Editing a minibinder against a DUF6894 domain-containing protein

The target was a DUF6894 domain-containing protein from Devosia sp. Leaf64.

Target sequence: MITSEHQRKSAVSLMETPMPMFFFDTVEQDGRVSRDVVGVELADSQHALATASRTLLDSVQENGMSHINFKVQVIVRDESGHEIGRRDAAMTGSNADTSGSY

Starting binder sequence: PPPPRVRARARRIGDDEWEIIIEIDPDAPAPENEEYSVSFLPPGSSPLIIFRFPPNADVEPEEVEIDGYRIVLGKDPDDDNIIRVIIRRLN

Predicted structure:
């Protein structure tokens, strides 16, 4: 596989492009914003939005273990500070009212 | 526009190790209702790991393990306005 590896190294070098940076702000249910100051390099907006979805779902799992009502949000910004999308999730629930006879 | 209160940078410092440096300007105004966060994407199709901290760099040293990573966070020993985060993959 020596020739195959050599060819792959050359092809990768020829196709190298700068990867854009994306920032992921989170919004708590009281409206408080946590501003992402580092960011992550990802191939494009579609990958960034997919990453936001996976991150949101993980947050829902964590919150849902101890809360029956909550809202979480992930906002994606590009390097210019422009919002390219967001992902929102909420859980609403109730417990039966056992104090009443109705 | 005023200079940013917080500047951050991340770099890979080894095959399985990353350093994040967060610099906070104590003279810049801090909004009362704003937090800062750091995002780190573990290799693969993982959710982000997100750390939140107050805008005043008032952090205690902390070490946690999340999703197979060890994360060490604390103030820089030489500058109280710098937070260092070291992320190392276990195994």
């Amino acid at each position: 596989m020596i020739t195959s590896e050599h060819q792959r190294k050359s092809a990768v070098s020829l196709m190298e492009t700068p990867m854009p940076m994306f920032f992921f702000d989170t919004v708590e249910q009281d409206g408080r914003v946590s501003r992402d100051v580092v960011g992550v390099e990802l191939a494009d907006s579609q990958h960034a939005l997919a990453t936001a979805s996976r991150t949101l779902l993980d947050s829902v799992q964590e919150n849902g273990m101890s809360h029956i009502n909550f809202k979480v949000q992930v906002i994606v910004r590009d390097e210019s500070g422009h919002e390219i999308g967001r992902r929102d999730a909420a859980m609403t629930g109730s417990n039966a009212d056992t104090s009443g006879s109705y | 526009p005023p200079p940013p209160r917080v500047r951050a940078r991340a770099r890979r410092i080894g095959d399985d190790e990353w350093e994040i440096i967060i610099e906070i300007d104590p003279d810049a105004p801090a909004p009362e209702n704003e937090e800062y966060s750091v995002s780190f994407l573990p290799p693969g199709s993982s959710p982000l790991i997100i750390f939140r901290f107050p805008p005043n760099a008032d952090v205690e040293p902390e070490e946690v393990e999340i999703d197979g990573y060890r994360i060490v966070l604390g103030k820089d020993p030489d500058d109280d306005n710098i937070i260092r985060v070291i992320i190392r993959r276990l195994n």

Every structure and binding outcome here came from computation, not from experiment.

The first step was A8L. Of the starting design and this variant, the better predicted binder was by far the starting design, which served as the current lead. Ala8, in the binder's first strand, had nestled against target Val37 and Val38. With leucine, no reliable complex emerged, suggesting too little room for a longer, branched side chain.

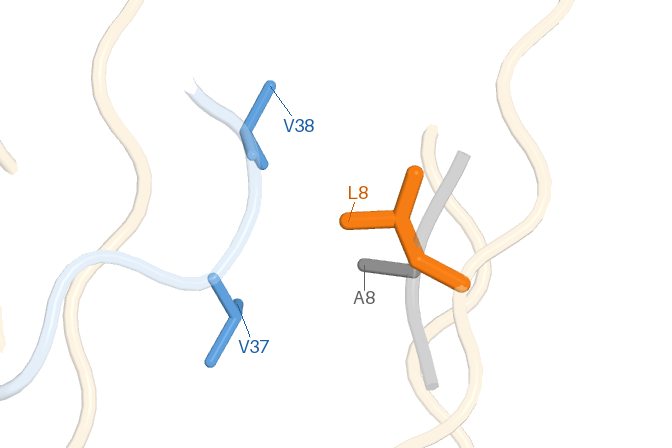
A8L, with the old side chain in gray, the new one in orange, and target Val37 and Val38 in blue. Each close-up shows one of several predicted models, with close polar atoms joined by dashes; the text follows the consensus of the predictions, so the two can differ.

As far as predicted binding went, N33Y+S37Y was highly detrimental. Binder loop residue Asn33 had only grazed the target, but Ser37, in the third strand, had made backbone hydrogen bonds with target Arg35 and Val37 and a further bond to the backbone of Asp36. The variant could not be placed reliably. A rigid ring at position 37 may have disturbed this pairing, though neither edit was tested alone.

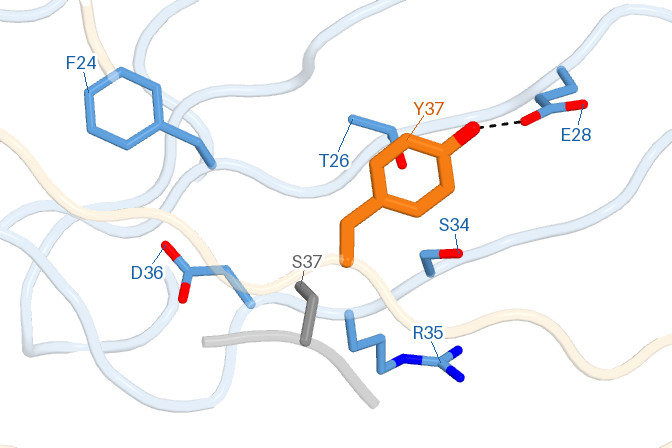
S37Y beside target Ser34, Arg35 and Asp36.

In terms of modelled binding, L41W was a large setback from the current lead. Binder Leu41 had rested its loop against target Val40, and the variant had no dependable binding position. Tryptophan is also hydrophobic, so its size or shape was the likelier difficulty.

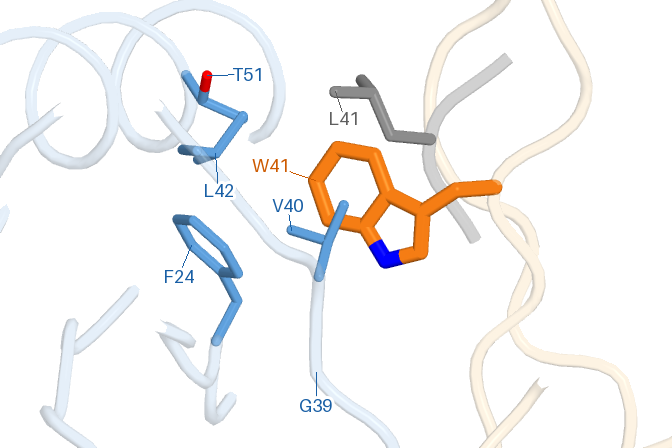
L41W with target Phe24, Val40 and Leu42.

The computed verdict on S46A+L48N was that binding worsened sharply. In the binder's loop, Ser46 had only skimmed target Arg54, whereas Leu48 had lain against target Phe24, Thr51 and Thr55, its backbone hydrogen bonding to Thr55. No trustworthy complex formed, perhaps because a polar amide was a poor replacement for leucine on that patch.

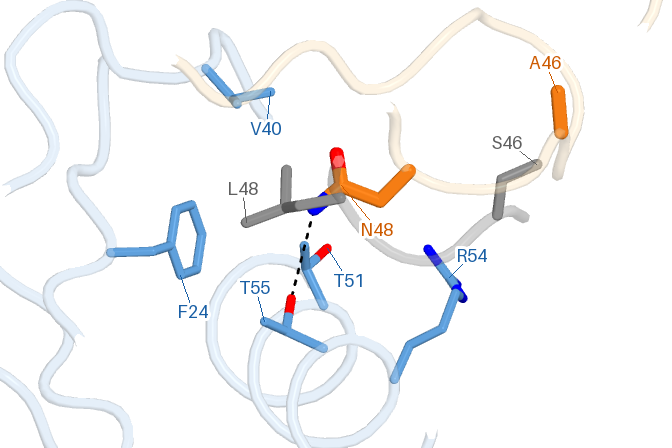
S46A+L48N near target Phe24, Thr51, Arg54 and Thr55.

With S37Y+S45W in place, the binder was expected to bind far worse. Binder Ser45 had made only glancing contact with target Arg54, while Ser37 had helped join the two proteins' strands. The variant's placement was uncertain. A second poor result with Tyr37 cast suspicion on that ring without clearing the tryptophan.

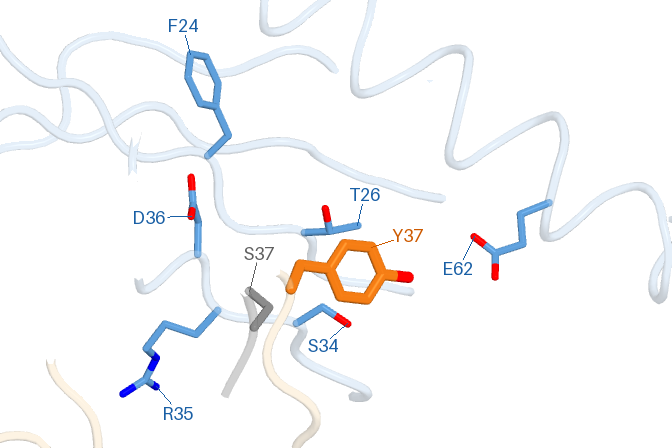
S37Y with target Phe24, Thr26, Ser34 and Asp36.

Y36K+L48F, applied to the current lead, yielded a much looser predicted binder. Binder Tyr36 had leaned on target Val37, and Leu48 had covered the patch around target Phe24. The variant found no convincing fit. A charge beside valine or a broad ring in leucine's place could each have been responsible.

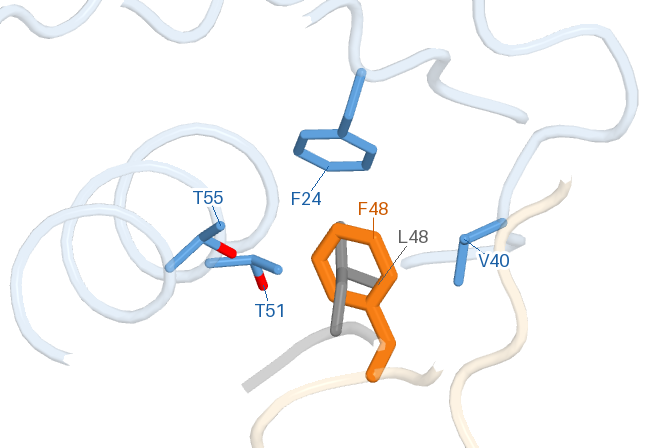
L48F with target Phe24, Val40, Thr51 and Thr55.

Between the current lead and P47F+L48E, the lead was by far the better predicted binder. Binder Pro47 had sat against Arg54 and Asp58 on the target's helix, next to the Leu48 site. The new contacts could not be established, but burying glutamate where leucine had been would probably be costly.

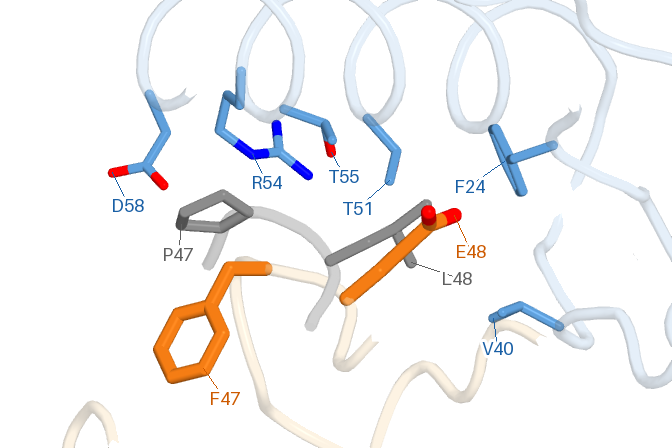
P47F+L48E, overlaid on the earlier design's pose, near target Phe24, Arg54, Thr55 and Asp58.

For predicted binding, E34Y+F53I was strongly detrimental. Binder Glu34 had formed a salt bridge with target Arg35, while Phe53, in the fourth strand, had scarcely reached target Val37. Neutral tyrosine could not preserve the charge pair, but without a reliable complex the cause stayed unresolved.

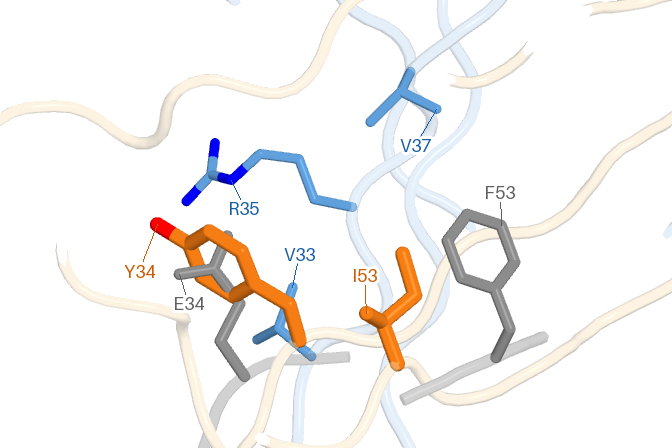
E34Y+F53I, overlaid on the earlier design's pose, with target Val33, Arg35 and Val37.

In modelled binding, A8F+Y36S fell far behind the current lead. Binder Ala8 and Tyr36 had both touched target Val37, and the variant could not be positioned with confidence. The edits may have crowded that valine from one direction while withdrawing support from another.

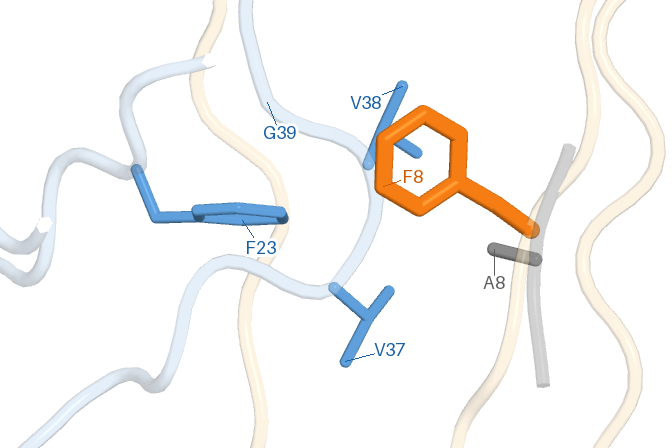
A8F, overlaid on the earlier design's pose, beside target Val37 and Val38.

The verdict on V6I+N33W was that predicted binding worsened greatly. Binder Val6, in the first strand, had also pressed against target Val37, whereas Asn33 had just brushed target Arg32 and Val33. Both edits added bulk, and no dependable structure showed which mattered.

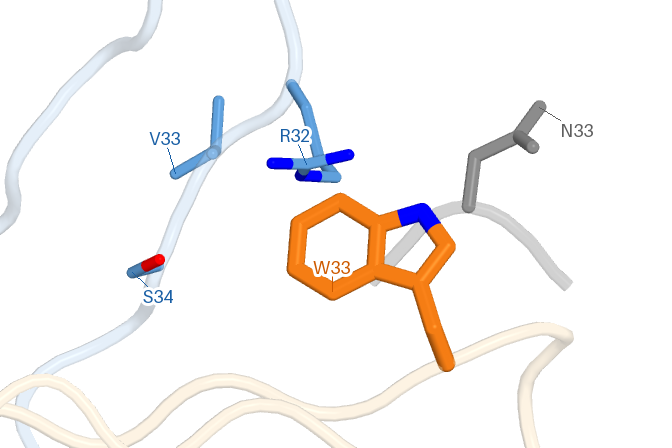
N33W, overlaid on the earlier design's pose, near target Arg32, Val33 and Ser34.

With E35Y+S37A in place, the binder was predicted to bind worse. Both positions kept their backbone pairing. Binder Tyr35 still touched target Arg32 but lost glutamate's salt bridge to it and its contacts with Ser34. Binder Ala37 touched target Ser34 but gave up serine's bond to the Asp36 backbone. Farther away, binder Pro47 traded target Asp58 for Thr51, and Leu48 lost target Phe24 and Thr51. Strand pairing alone was apparently not enough to preserve the fit.

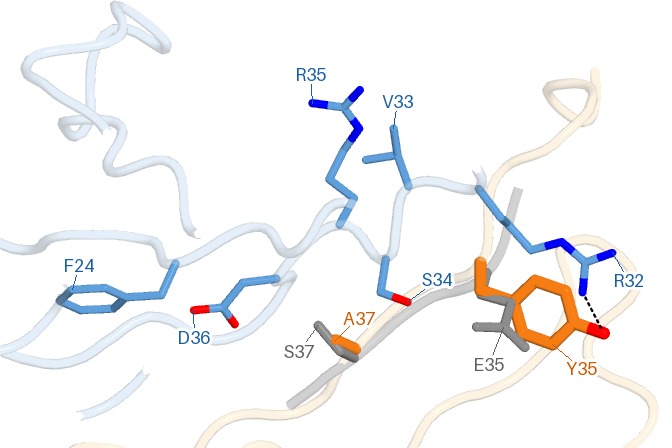
E35Y+S37A along target Arg32 through Asp36.

L48F+I50V yielded a looser binder in the prediction. Binder Ile50, in the fourth strand, had only lightly met target Thr26 and Thr55, so the more closely engaged Leu48 was the likelier source of the loss. The variant's position was again uncertain, leaving a preference for leucine over phenylalanine as an inference.

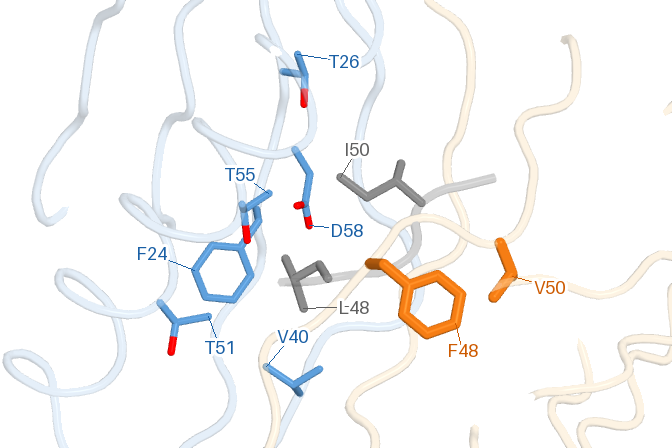
L48F+I50V with target Phe24, Thr26, Thr51 and Thr55.

Of the current lead and A8I+E34L, the lead was much the better modelled binder. The edits removed the binder's charged partner for target Arg35 and enlarged the side chain facing target Val37 and Val38. No credible complex resulted. This fitted the idea of limited space at position 8, although the missing salt bridge might also have contributed.

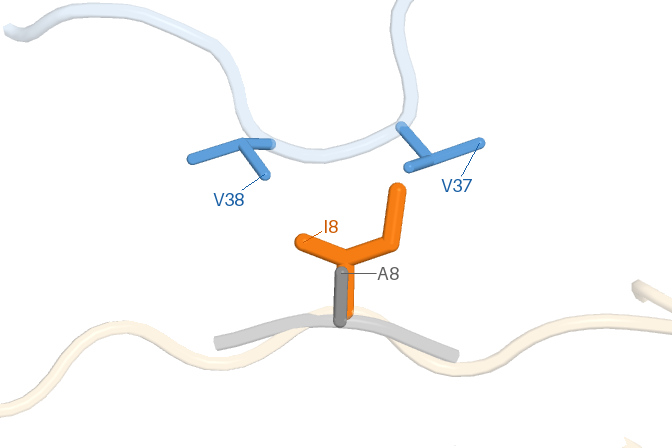
A8I, overlaid on the earlier design's pose, with target Val37 and Val38.

As far as computed binding went, V38R was severely detrimental. The binder's Val38, in its third strand, had lain against the target's own Val38, and the variant had no well-defined placement. Long, charged arginine probably did not suit this compact hydrophobic contact.

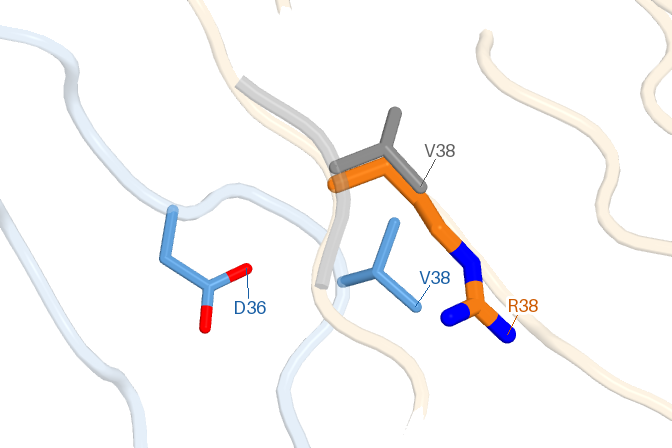
V38R near target Asp36 and Val38.

In terms of predicted binding, A8S was a large improvement, and this variant became the current lead. Alanine had simply touched target Val37 and Val38. Serine kept the Val38 contact and hydrogen bonded to the backbone of Val37. Binder Ile22 also gained contact with target Val38, while binder Glu35 lost its hold on target Ser34. Serine seemed small enough to fit where leucine had not, while offering a hydroxyl to a nearby backbone group.

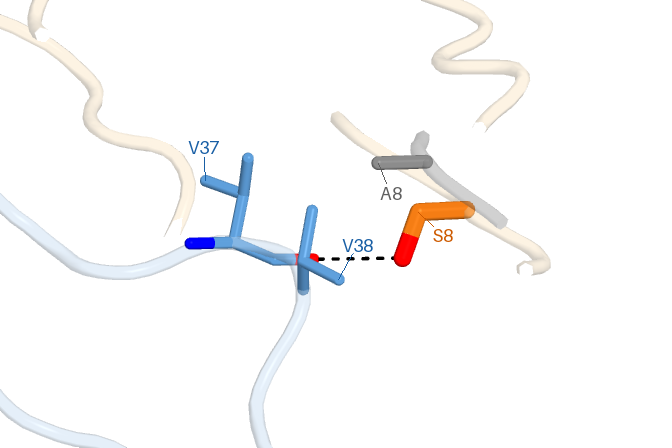
A8S beside target Val37 and Val38.

The verdict on E35D, added to the A8S design, was that predicted binding held about steady, and the edit was not kept. Like glutamate, binder Asp35 formed a salt bridge with target Arg32 and backbone bonds with Val33 and Arg35. Its packing moved from Arg32 to Ser34, and binder Ser46 settled against target Arg54. Charge appeared to matter more here than length.

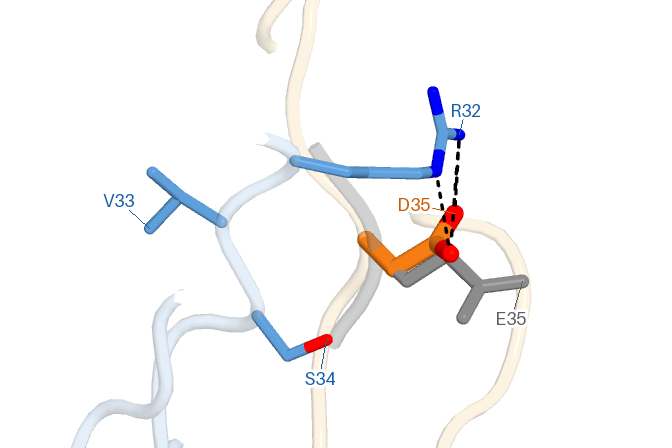
E35D with target Arg32, Val33 and Ser34.

With S37L+D67R in place, the binder was expected to bind better, and both edits joined A8S in the current lead. Binder Leu37 lost serine's bond to the target Asp36 backbone but kept the strand pairing and spread across target Thr26, Ser34 and Asp36. Binder Glu35 also regained contact with target Ser34. Binder loop position 67 had no persistent target contact before or after, so leucine's added packing was the likelier cause, though it was not tested alone.

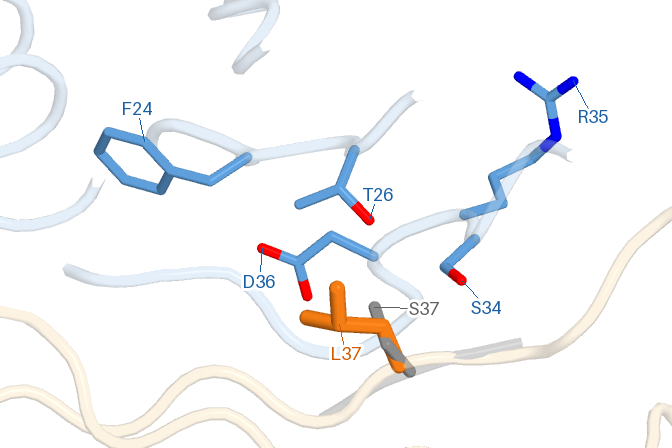
S37L with target Thr26, Ser34 and Asp36.

P47F, applied to this new lead, yielded a much looser predicted binder and was dropped. Binder Phe47 kept proline's contacts with target Arg54 and Asp58 and added Thr55, while binder Glu35 lost contact with target Ser34. These contacts did not explain so large a loss. Proline's rigidity may have helped shape the loop.

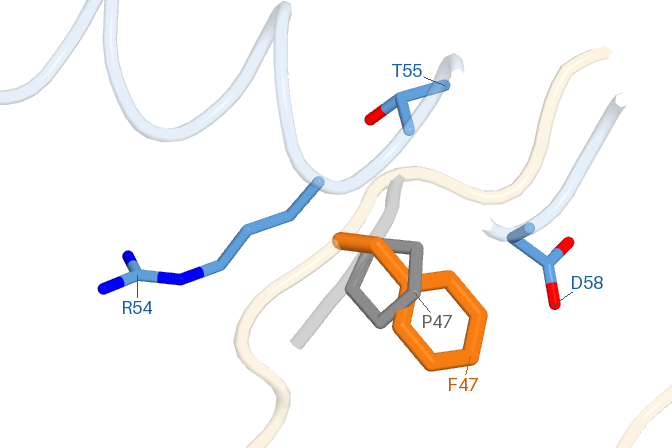
P47F beside target Arg54, Thr55 and Asp58.

The best design overall carried A8S+S37L+D67R. It had a confidently modelled interface and was predicted to bind far better than the starting design.

Final binder sequence: PPPPRVRSRARRIGDDEWEIIIEIDPDAPAPENEEYLVSFLPPGSSPLIIFRFPPNADVEPEEVEIRGYRIVLGKDPDDDNIIRVIIRRLN

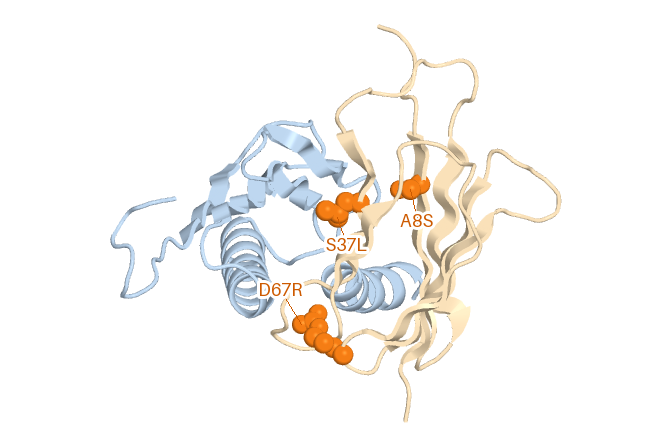
The final complex, with the target in pale blue, the binder in pale orange and the changed side chains as orange spheres.

The predictions favored a binder whose third strand paired, through the backbones of positions 35 and 37, with target Val33, Arg35 and Val37. They favored small, hydrogen-bonding serine at binder position 8, either acid at 35 facing target Arg32, and probably leucine at 37. Binder Val6, Ile20, Ile22, Tyr36 and Val38 surrounded target Val37 and Val38, while Leu41 met target Val40, and Pro47 and Leu48 lay against the target's helix. Polar support came from binder Glu34 to target Arg35, Ser39 to target Asp36 and Gly39, and Arg52 to target Thr26, Glu28 and Ser34.

Single edits argued against leucine at binder position 8, arginine at 38, tryptophan at 41 and phenylalanine at 47. Paired edits argued, less directly, against tyrosine at 37, removing the acids at 34 and 35, and replacing Tyr36 or Leu48. On this target, the predictions favored side chains matched to the local space and polarity over added aromatic bulk.